Researcher: A helix-borne tryptophan stands out in this site on a DUF6036 family nucleotidyltransferase from Prosthecobacter sp.

The target sequence: MEISTLTHLLRSVRESAPDRKIIVFGSSSLFASFPDVDPELLGTAVTLDADFFIDPDDQTLREKLEANFGENHAFHNVTGHYGDFVDLRLSESFPEGWRERLVPVPGFDNVFALEPVDMAVTKVAATARSRLWRRLGKGGAERGMKDINTIVALLKGGRMCLDILKKRLDGMDYEPSLIVECSQVMREIEALV

The starting nanobody: EVQLVESGGGLVQPGGSLRLSCAASGSTISKYTNAWYRQAPGKGRELVAGIFIDGSTGYADSVKGRFTISRDNAKNTLYLQMNSLRPEDTAVYYCAFEERFSKSSVFLVYWGQGTLVTVSS

Predicted complex (target, then binder):
């Protein structure tokens, strides 16, 4: 997603939830840390959506925001882009300290984006969990290469340090089967860098 | 918030059978990927069997053909039928529910407290 398109969505969401902290996560969060980087270089140019938390969370408010800015609603139909408004409970899977590492979005009051290393940890874990389930013989959705390619691009471009990513991932409280699979994903990333 | 309580563990002889139950409260079981993990003495916790949201199932090779995962949506309960039990099946068995959001990498795993299965002569 281009930064101008994301800015338009953010402005509309900011105005529709004036009493909430807004948190952008997922690959669209990178725009706050790297506003001058072409999304094509990060593999994020084809992203049509941005993932949001609102804080304090409110299911009724999330439903209203989805009705205005969600997939197949008015904003999407006019602009080609949409927001995805996620239950804040899901942030319990984020690395410890993620709130203190939030990156302010320039030009917005009380709008933040997930720090790039925290975002990368969530992508490694999601890829690893998808692979773990596929080992049970279930041909679930393939998640691997898009997220891996974004992480590799950040590492090759010097926008993220591999040692910091490894350390933050090692700090996660995962069950051992997920730890093993995350290590495999990290070896693949290292081989591509 | 989802709360999970396992039951049905115990002592059983090799070749025997046992059925584990995982009662869920606070949400509907079918909204999640449902799984059984186990942790043998001195080993890490491993994924044993799973039911995906679409109802399809999968099994680790070590239990395939002997274990059957199922769920009863009306009782909000996950089951693991364990047949032809072997000493190496001795472990604490955990149920786990995974909440995924398909448009993001965010996920949350809810765990039960575990139930002990001992297989010995």

How do they meet?

Modeller: Nothing here is assayed; structures and binding effects alike are predictions. Numbering runs sequentially along each chain, without an antibody scheme. That tryptophan, target Trp133, lies against binder Thr33, Ala35, Leu47 and Phe52. The binder's CDR3 loop covers target Phe25 and Leu90 and forms salt bridges with target Glu71, Arg89 and Arg129. Each variant builds on, and is compared with, the best design so far, the reference.

Researcher: Does tyrosine in place of Phe52, in CDR2, weaken the binder?

Modeller: No, it is predicted to be stronger, and becomes the reference. The ring still rests on target Trp133, and the added hydroxyl allows hydrogen bonds to the target backbone at Trp133 and Gly139, which probably explains the gain.

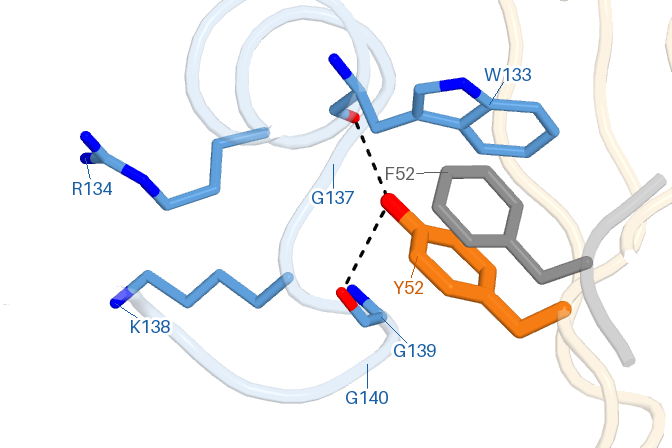
Tyrosine (new, orange) in place of Phe52 (old, gray), with target Trp133, Lys138 and Gly139 (blue). Dashes in these pictures mark polar contacts in a single prediction; only those that persist from model to model count as bonds in the text.

Researcher: Are serine in place of Tyr52 and, in CDR3, methionine in place of Lys103 and tyrosine in place of Val109 expected to increase affinity?

Modeller: No, a decrease is expected. Serine loses the ring's packing and hydrogen bonds, uncharged methionine loses the salt bridge to target Glu71, and position 109 stays peripheral. Either loss could be responsible.

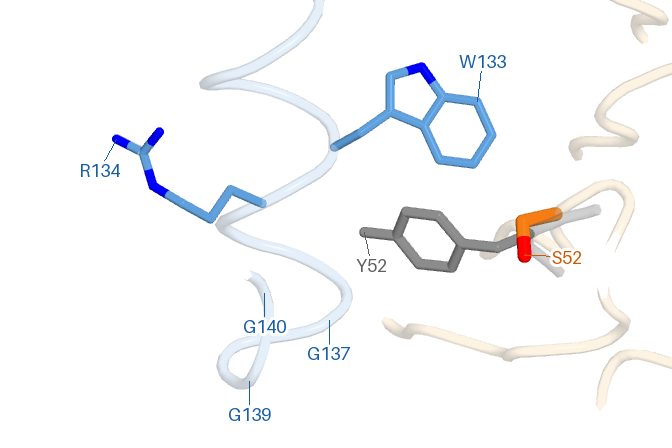
Serine in place of Tyr52, with target Trp133, Gly139 and Gly140.

Researcher: Would phenylalanine in place of Glu98 and asparagine in place of Lys103, both in CDR3, give me a better binder?

Modeller: No, a worse one is predicted. Phenylalanine leans on target Trp133, but the salt bridges to target Arg129 and Glu71 disappear. The new packing apparently cannot make up for them.

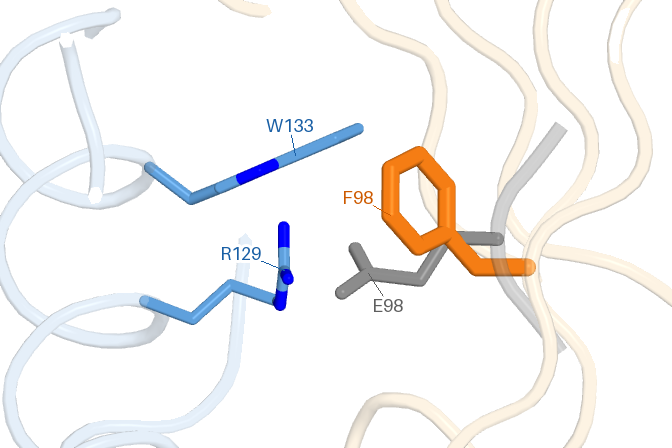
Phenylalanine in place of Glu98, with target Arg129 and Trp133.

Researcher: Should histidine in place of Tyr52 count as a gain-of-binding variant?

Modeller: No, it is modelled to lose binding. Histidine still lies against target Trp133, Gly139 and Gly140, but the hydrogen bonds to their backbone are gone. That suggests the reach of tyrosine's hydroxyl matters beyond ring packing.

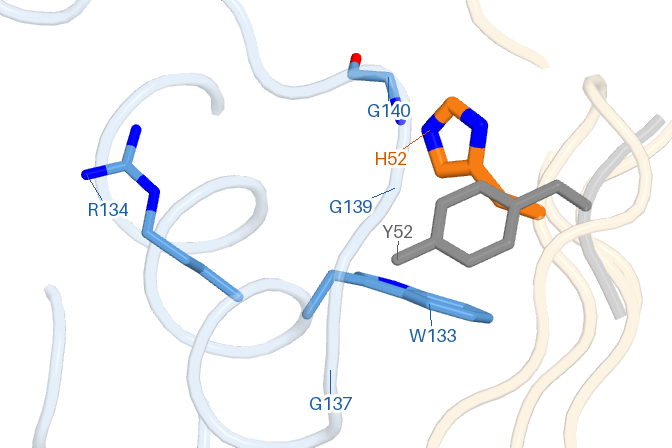
Histidine in place of Tyr52, with target Trp133, Gly139 and Gly140.

Researcher: Better, worse or tie: tryptophan in place of Tyr52, glutamine in place of Glu98 and isoleucine in place of CDR3's Phe107?

Modeller: Far worse, by prediction. In the reference, Tyr52 bonds to the target backbone, Glu98 pairs with target Arg129, and Phe107 covers target Ala125 and Arg129. The variant cannot be placed reliably, so its contacts offer no explanation.

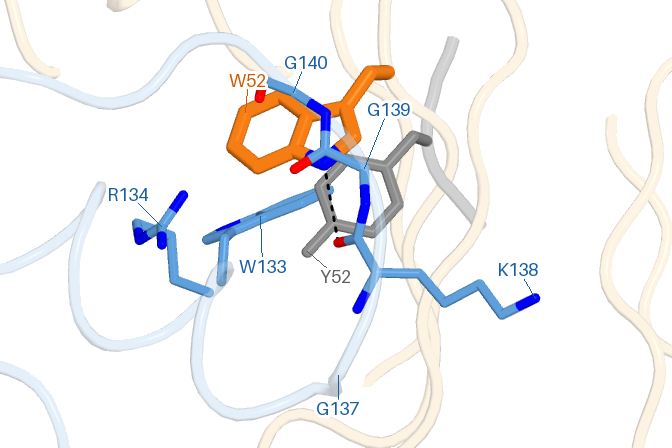
Tryptophan in place of Tyr52, with target Trp133, Lys138 and Gly139.

Researcher: What's the likely effect of methionine in place of Thr33, arginine in place of Lys103 and tyrosine in place of Val106?

Modeller: A predicted gain, and all three carry forward. Met33, in CDR1, stays against target Trp133, and Arg103 keeps the bridge to target Glu71. Tyr106, in CDR3, covers target Phe25 and Leu90 as valine does, but also reaches Thr122 and hydrogen-bonds to Lys123. That looks useful, though no mutation can be credited alone.

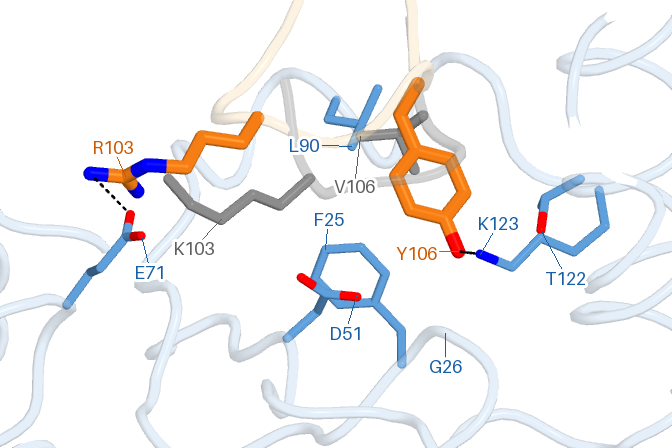
Tyrosine in place of Val106 and arginine in place of Lys103, with target Phe25, Glu71, Leu90 and Lys123.

Researcher: Does lysine in place of Tyr106 make a weaker binder?

Modeller: Yes, much weaker in the prediction. Lysine gives up the ring's contacts and only grazes target Ala126, while binder Glu99 loses its salt bridge. A positive charge probably suits neither the target's hydrophobic Phe25 and Leu90 nor its Lys123.

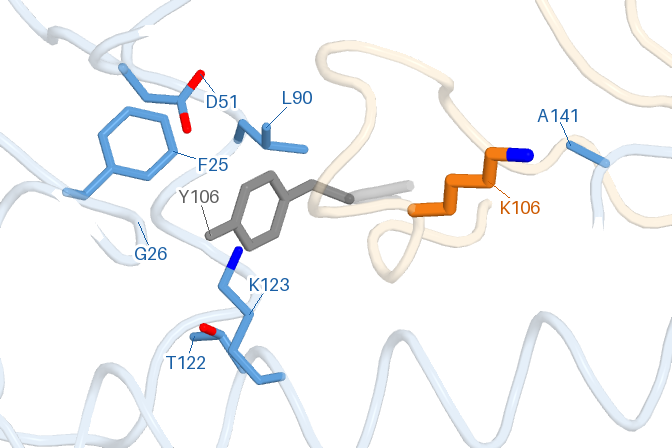
Lysine in place of Tyr106, with target Phe25, Leu90, Thr122 and Lys123.

Researcher: Is arginine in place of Glu99, in CDR3, expected to raise affinity?

Modeller: No, a large drop is expected. Glutamate pairs with target Arg89, whereas arginine finds no lasting partner, and other CDR3 contacts loosen. The reversal plausibly turns attraction into repulsion.

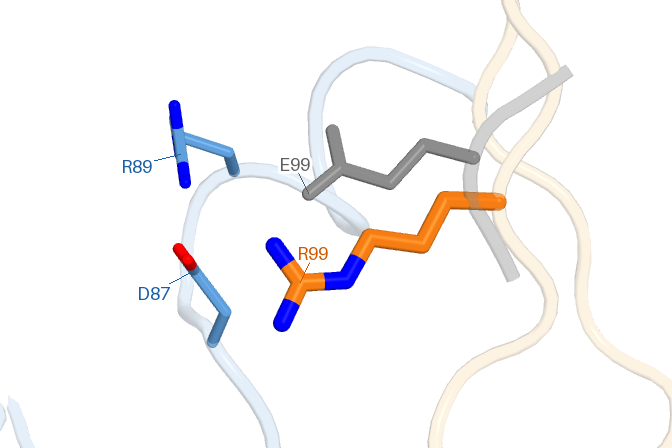
Arginine in place of Glu99, with target Asp87 and Arg89.

Researcher: Would ordering threonine in place of Ser105, also in CDR3, get me a better binder?

Modeller: No, it is computed to be worse. Serine's hydrogen bond to target Arg143 gives way to one with Thr122, plus new packing. However, binder Tyr106 loses contact with that same Thr122, so the extra methyl may disturb the loop's fit.

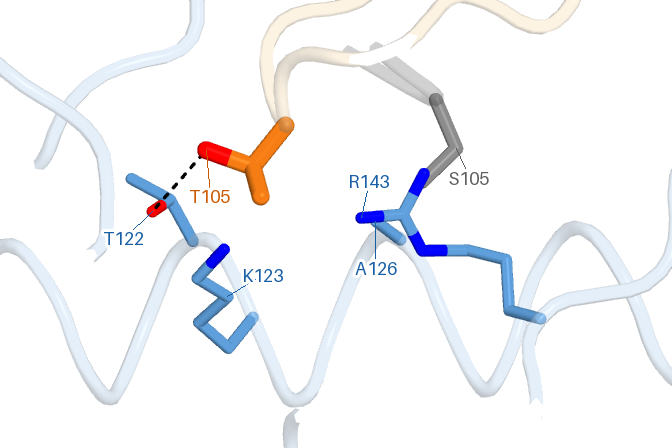
Threonine in place of Ser105, the old binder overlaid on the new pose, with target Thr122, Lys123, Ala126 and Arg143.

Researcher: Is leucine in place of Tyr59, in CDR2, a gain-of-binding mutation?

Modeller: No, predicted binding is about neutral, so tyrosine stays. Both residues hydrogen-bond to target Leu136 backbone to backbone, which presumably makes the side chain less important.

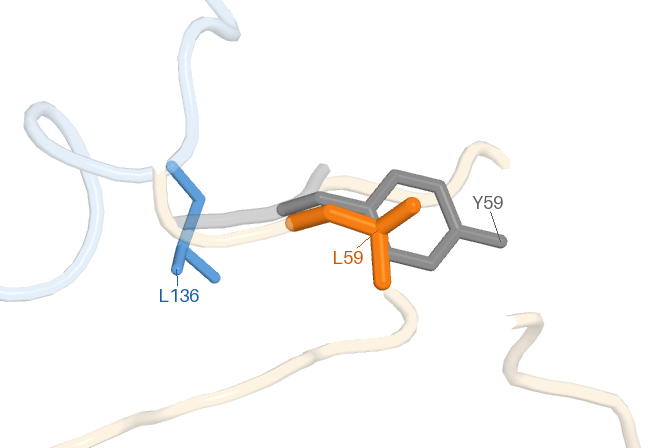
Leucine in place of Tyr59, with target Leu136.

Researcher: How would you tag methionine in place of Tyr52 with lysine in place of CDR3's Phe101: better, worse or tie?

Modeller: Much worse, as modelled. Methionine touches target Trp133 without bonding to its backbone. Lysine abandons phenylalanine's largely hydrophobic patch, target Val86, Asp87 and Leu90, and binder Glu99 loses its salt bridge. Both mutations may contribute.

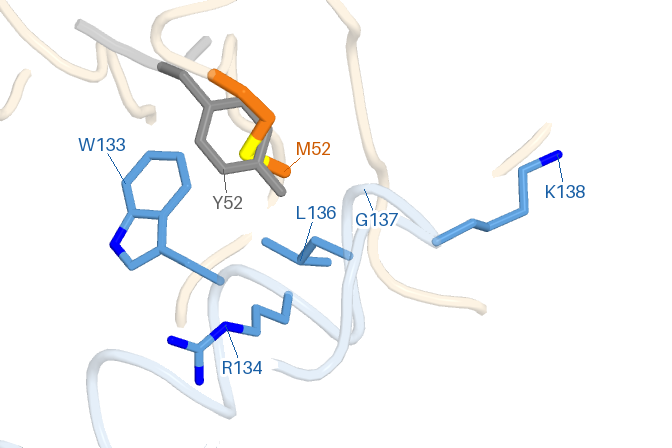
Methionine in place of Tyr52, with target Trp133, Leu136 and Lys138.

Researcher: What's likely with threonine in place of Ile53, aspartate in place of Glu98 and phenylalanine in place of Arg100?

Modeller: A large predicted loss. Position 53, in CDR2, stays off the target. Asp98 keeps the polar bonds to target Arg129 and Trp133 but not the packing, while Phe100, in CDR3, settles against Arg129. Binder Arg45 loses its hydrogen bonds to target Ser177. These contacts single out no culprit.

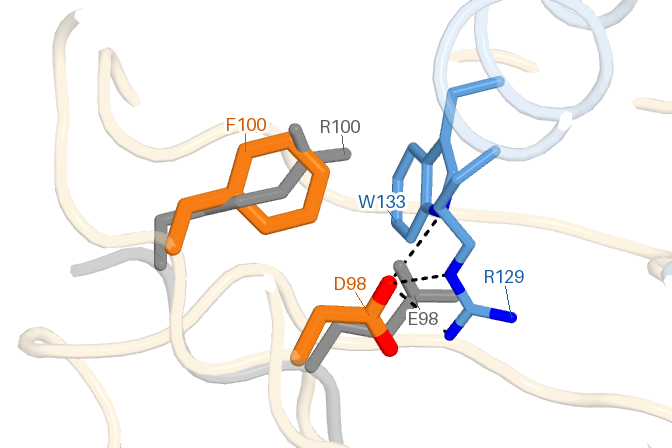
Aspartate in place of Glu98 and phenylalanine in place of Arg100, with target Arg129 and Trp133.

Researcher: Is the binder weaker with leucine in place of each of Ile51, Tyr59 and Phe107?

Modeller: Yes, it is predicted weaker. In CDR2, position 51 remains marginal and 59 keeps its backbone bond. Leu107 leaves target Ala126 and reaches Tyr174 and Leu178, while binder Phe101 shifts off target Val86 and binder Glu99 loses its bridge. A rearranged CDR3 may be the cost.

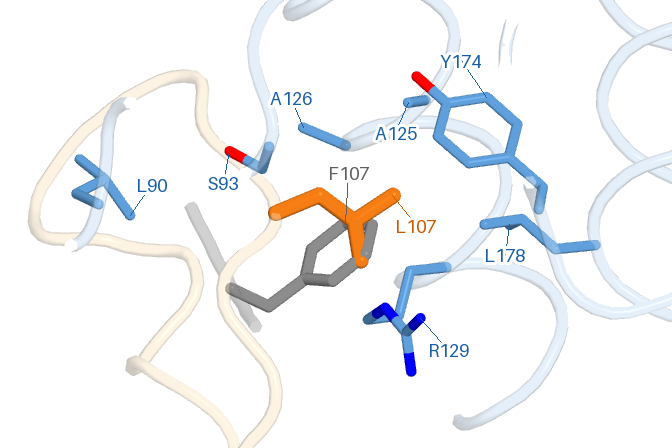
Leucine in place of Phe107, with target Ala125, Arg129, Tyr174 and Leu178.

Researcher: Should I expect higher affinity from glutamine in place of Thr57, in CDR2?

Modeller: No real change is expected, and the reference stands. Threonine only brushes target Lys138 and glutamine holds nothing steadily, so little seems at stake.

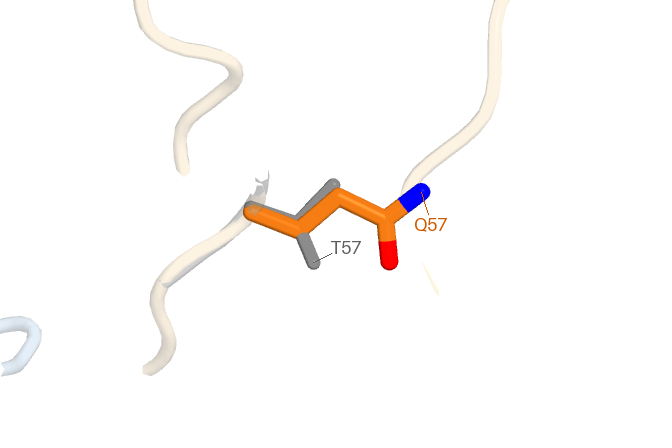
Glutamine in place of Thr57, with no target residue near enough to draw.

Researcher: Would tyrosine in place of the neighbouring Gly58 give me a better binder?

Modeller: No, a far worse one is predicted. Glycine just skims target Leu136, and with tyrosine no dependable binding arrangement emerges. There may be no room for a ring, but contacts cannot confirm that.

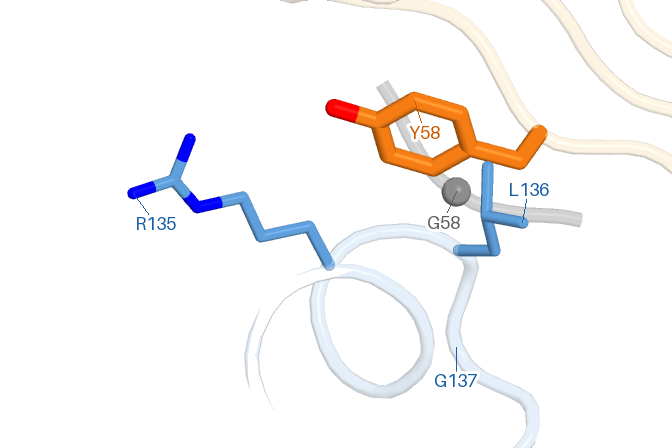
Tyrosine in place of Gly58, with target Arg135, Leu136 and Gly137.

Researcher: Do isoleucine in place of Ala35, alanine in place of Ser56 and asparagine in place of Ser105 make a gain-of-binding variant?

Modeller: No, computed binding falls sharply. Ile35, in CDR1, still meets target Trp133, but binder Leu47 no longer does, suggesting crowding. Ala56, in CDR2, loses a faint touch on target Lys138, and Asn105 rests against target Arg143 without serine's hydrogen bond. Their effects cannot be separated.

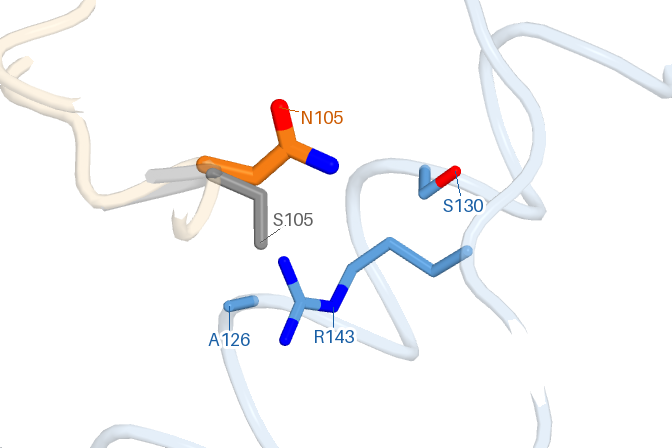
Asparagine in place of Ser105, with target Ala126, Ser130 and Arg143.

Researcher: Better, worse or tie for aspartate in place of Glu98 with glycine in place of CDR3's Ser104?

Modeller: Better, by prediction, and this becomes the reference. Asp98 keeps the bridge to target Arg129 but lets go of Trp133. Position 104 has no stable contact either way, yet binder Ser102 gains a hydrogen bond to target Asp51. Glycine may let the loop bend more favorably, though neither mutation is isolated. Aspartate also appears in an earlier losing variant, so its company seems to matter.

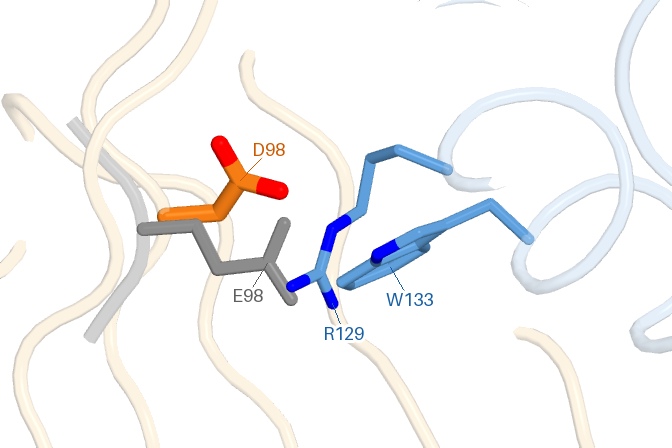
Aspartate in place of Glu98, with target Arg129 and Trp133.

Researcher: What's the likely effect of asparagine in place of Met33 and glycine in place of Ser102?

Modeller: A large loss in predicted binding. Asn33 still contacts target Trp133, though with a more polar side chain. Glycine lacks the hydroxyl that bonds to target Asp51 and Asp84. Either change could matter.

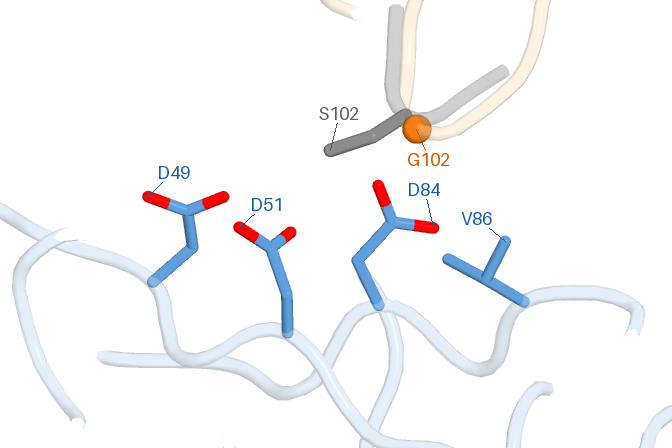
Glycine in place of Ser102, with target Asp51, Asp84 and Val86.

Researcher: Which design comes out best overall?

Modeller: The one carrying Met33, Tyr52, Asp98, Arg103, Gly104 and Tyr106. It is predicted to bind far better than the start, with a confidently modelled interface.

Its sequence: EVQLVESGGGLVQPGGSLRLSCAASGSTISKYMNAWYRQAPGKGRELVAGIYIDGSTGYADSVKGRFTISRDNAKNTLYLQMNSLRPEDTAVYYCAFDERFSRGSYFLVYWGQGTLVTVSS

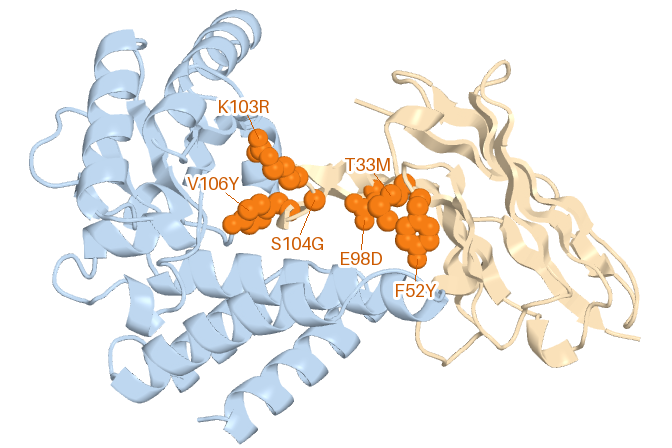
The whole final complex, target pale blue and binder pale orange, with side chains that differ from the start as orange spheres.

Researcher: What does this target want from a binder?

Modeller: Around target Trp133, the predictions favor tyrosine at binder position 52, which both packs and bonds to the backbone, with binder Met33, Ala35 and Leu47 completing a nonpolar cradle. In CDR3, they favor acids at 98 and 99 facing target Arg129 and Arg89, and a positive charge at 103 facing target Glu71 and Asp84. Aromatic rings at binder 101, 106 and 107 cover target Val86, Leu90, Phe25 and Ala125, while serines at 102 and 105 suit their polar surroundings.

Single mutations support the preferences at 52, 99, 105 and 106; the others rest on combined changes and contacts. Binder positions 57 and 59 tolerate the substitutions tried. The predictions argue against reversing the charge at 99, putting lysine on the hydrophobic patch, adding bulk at 58 or 105, and giving up the hydroxyl at 52.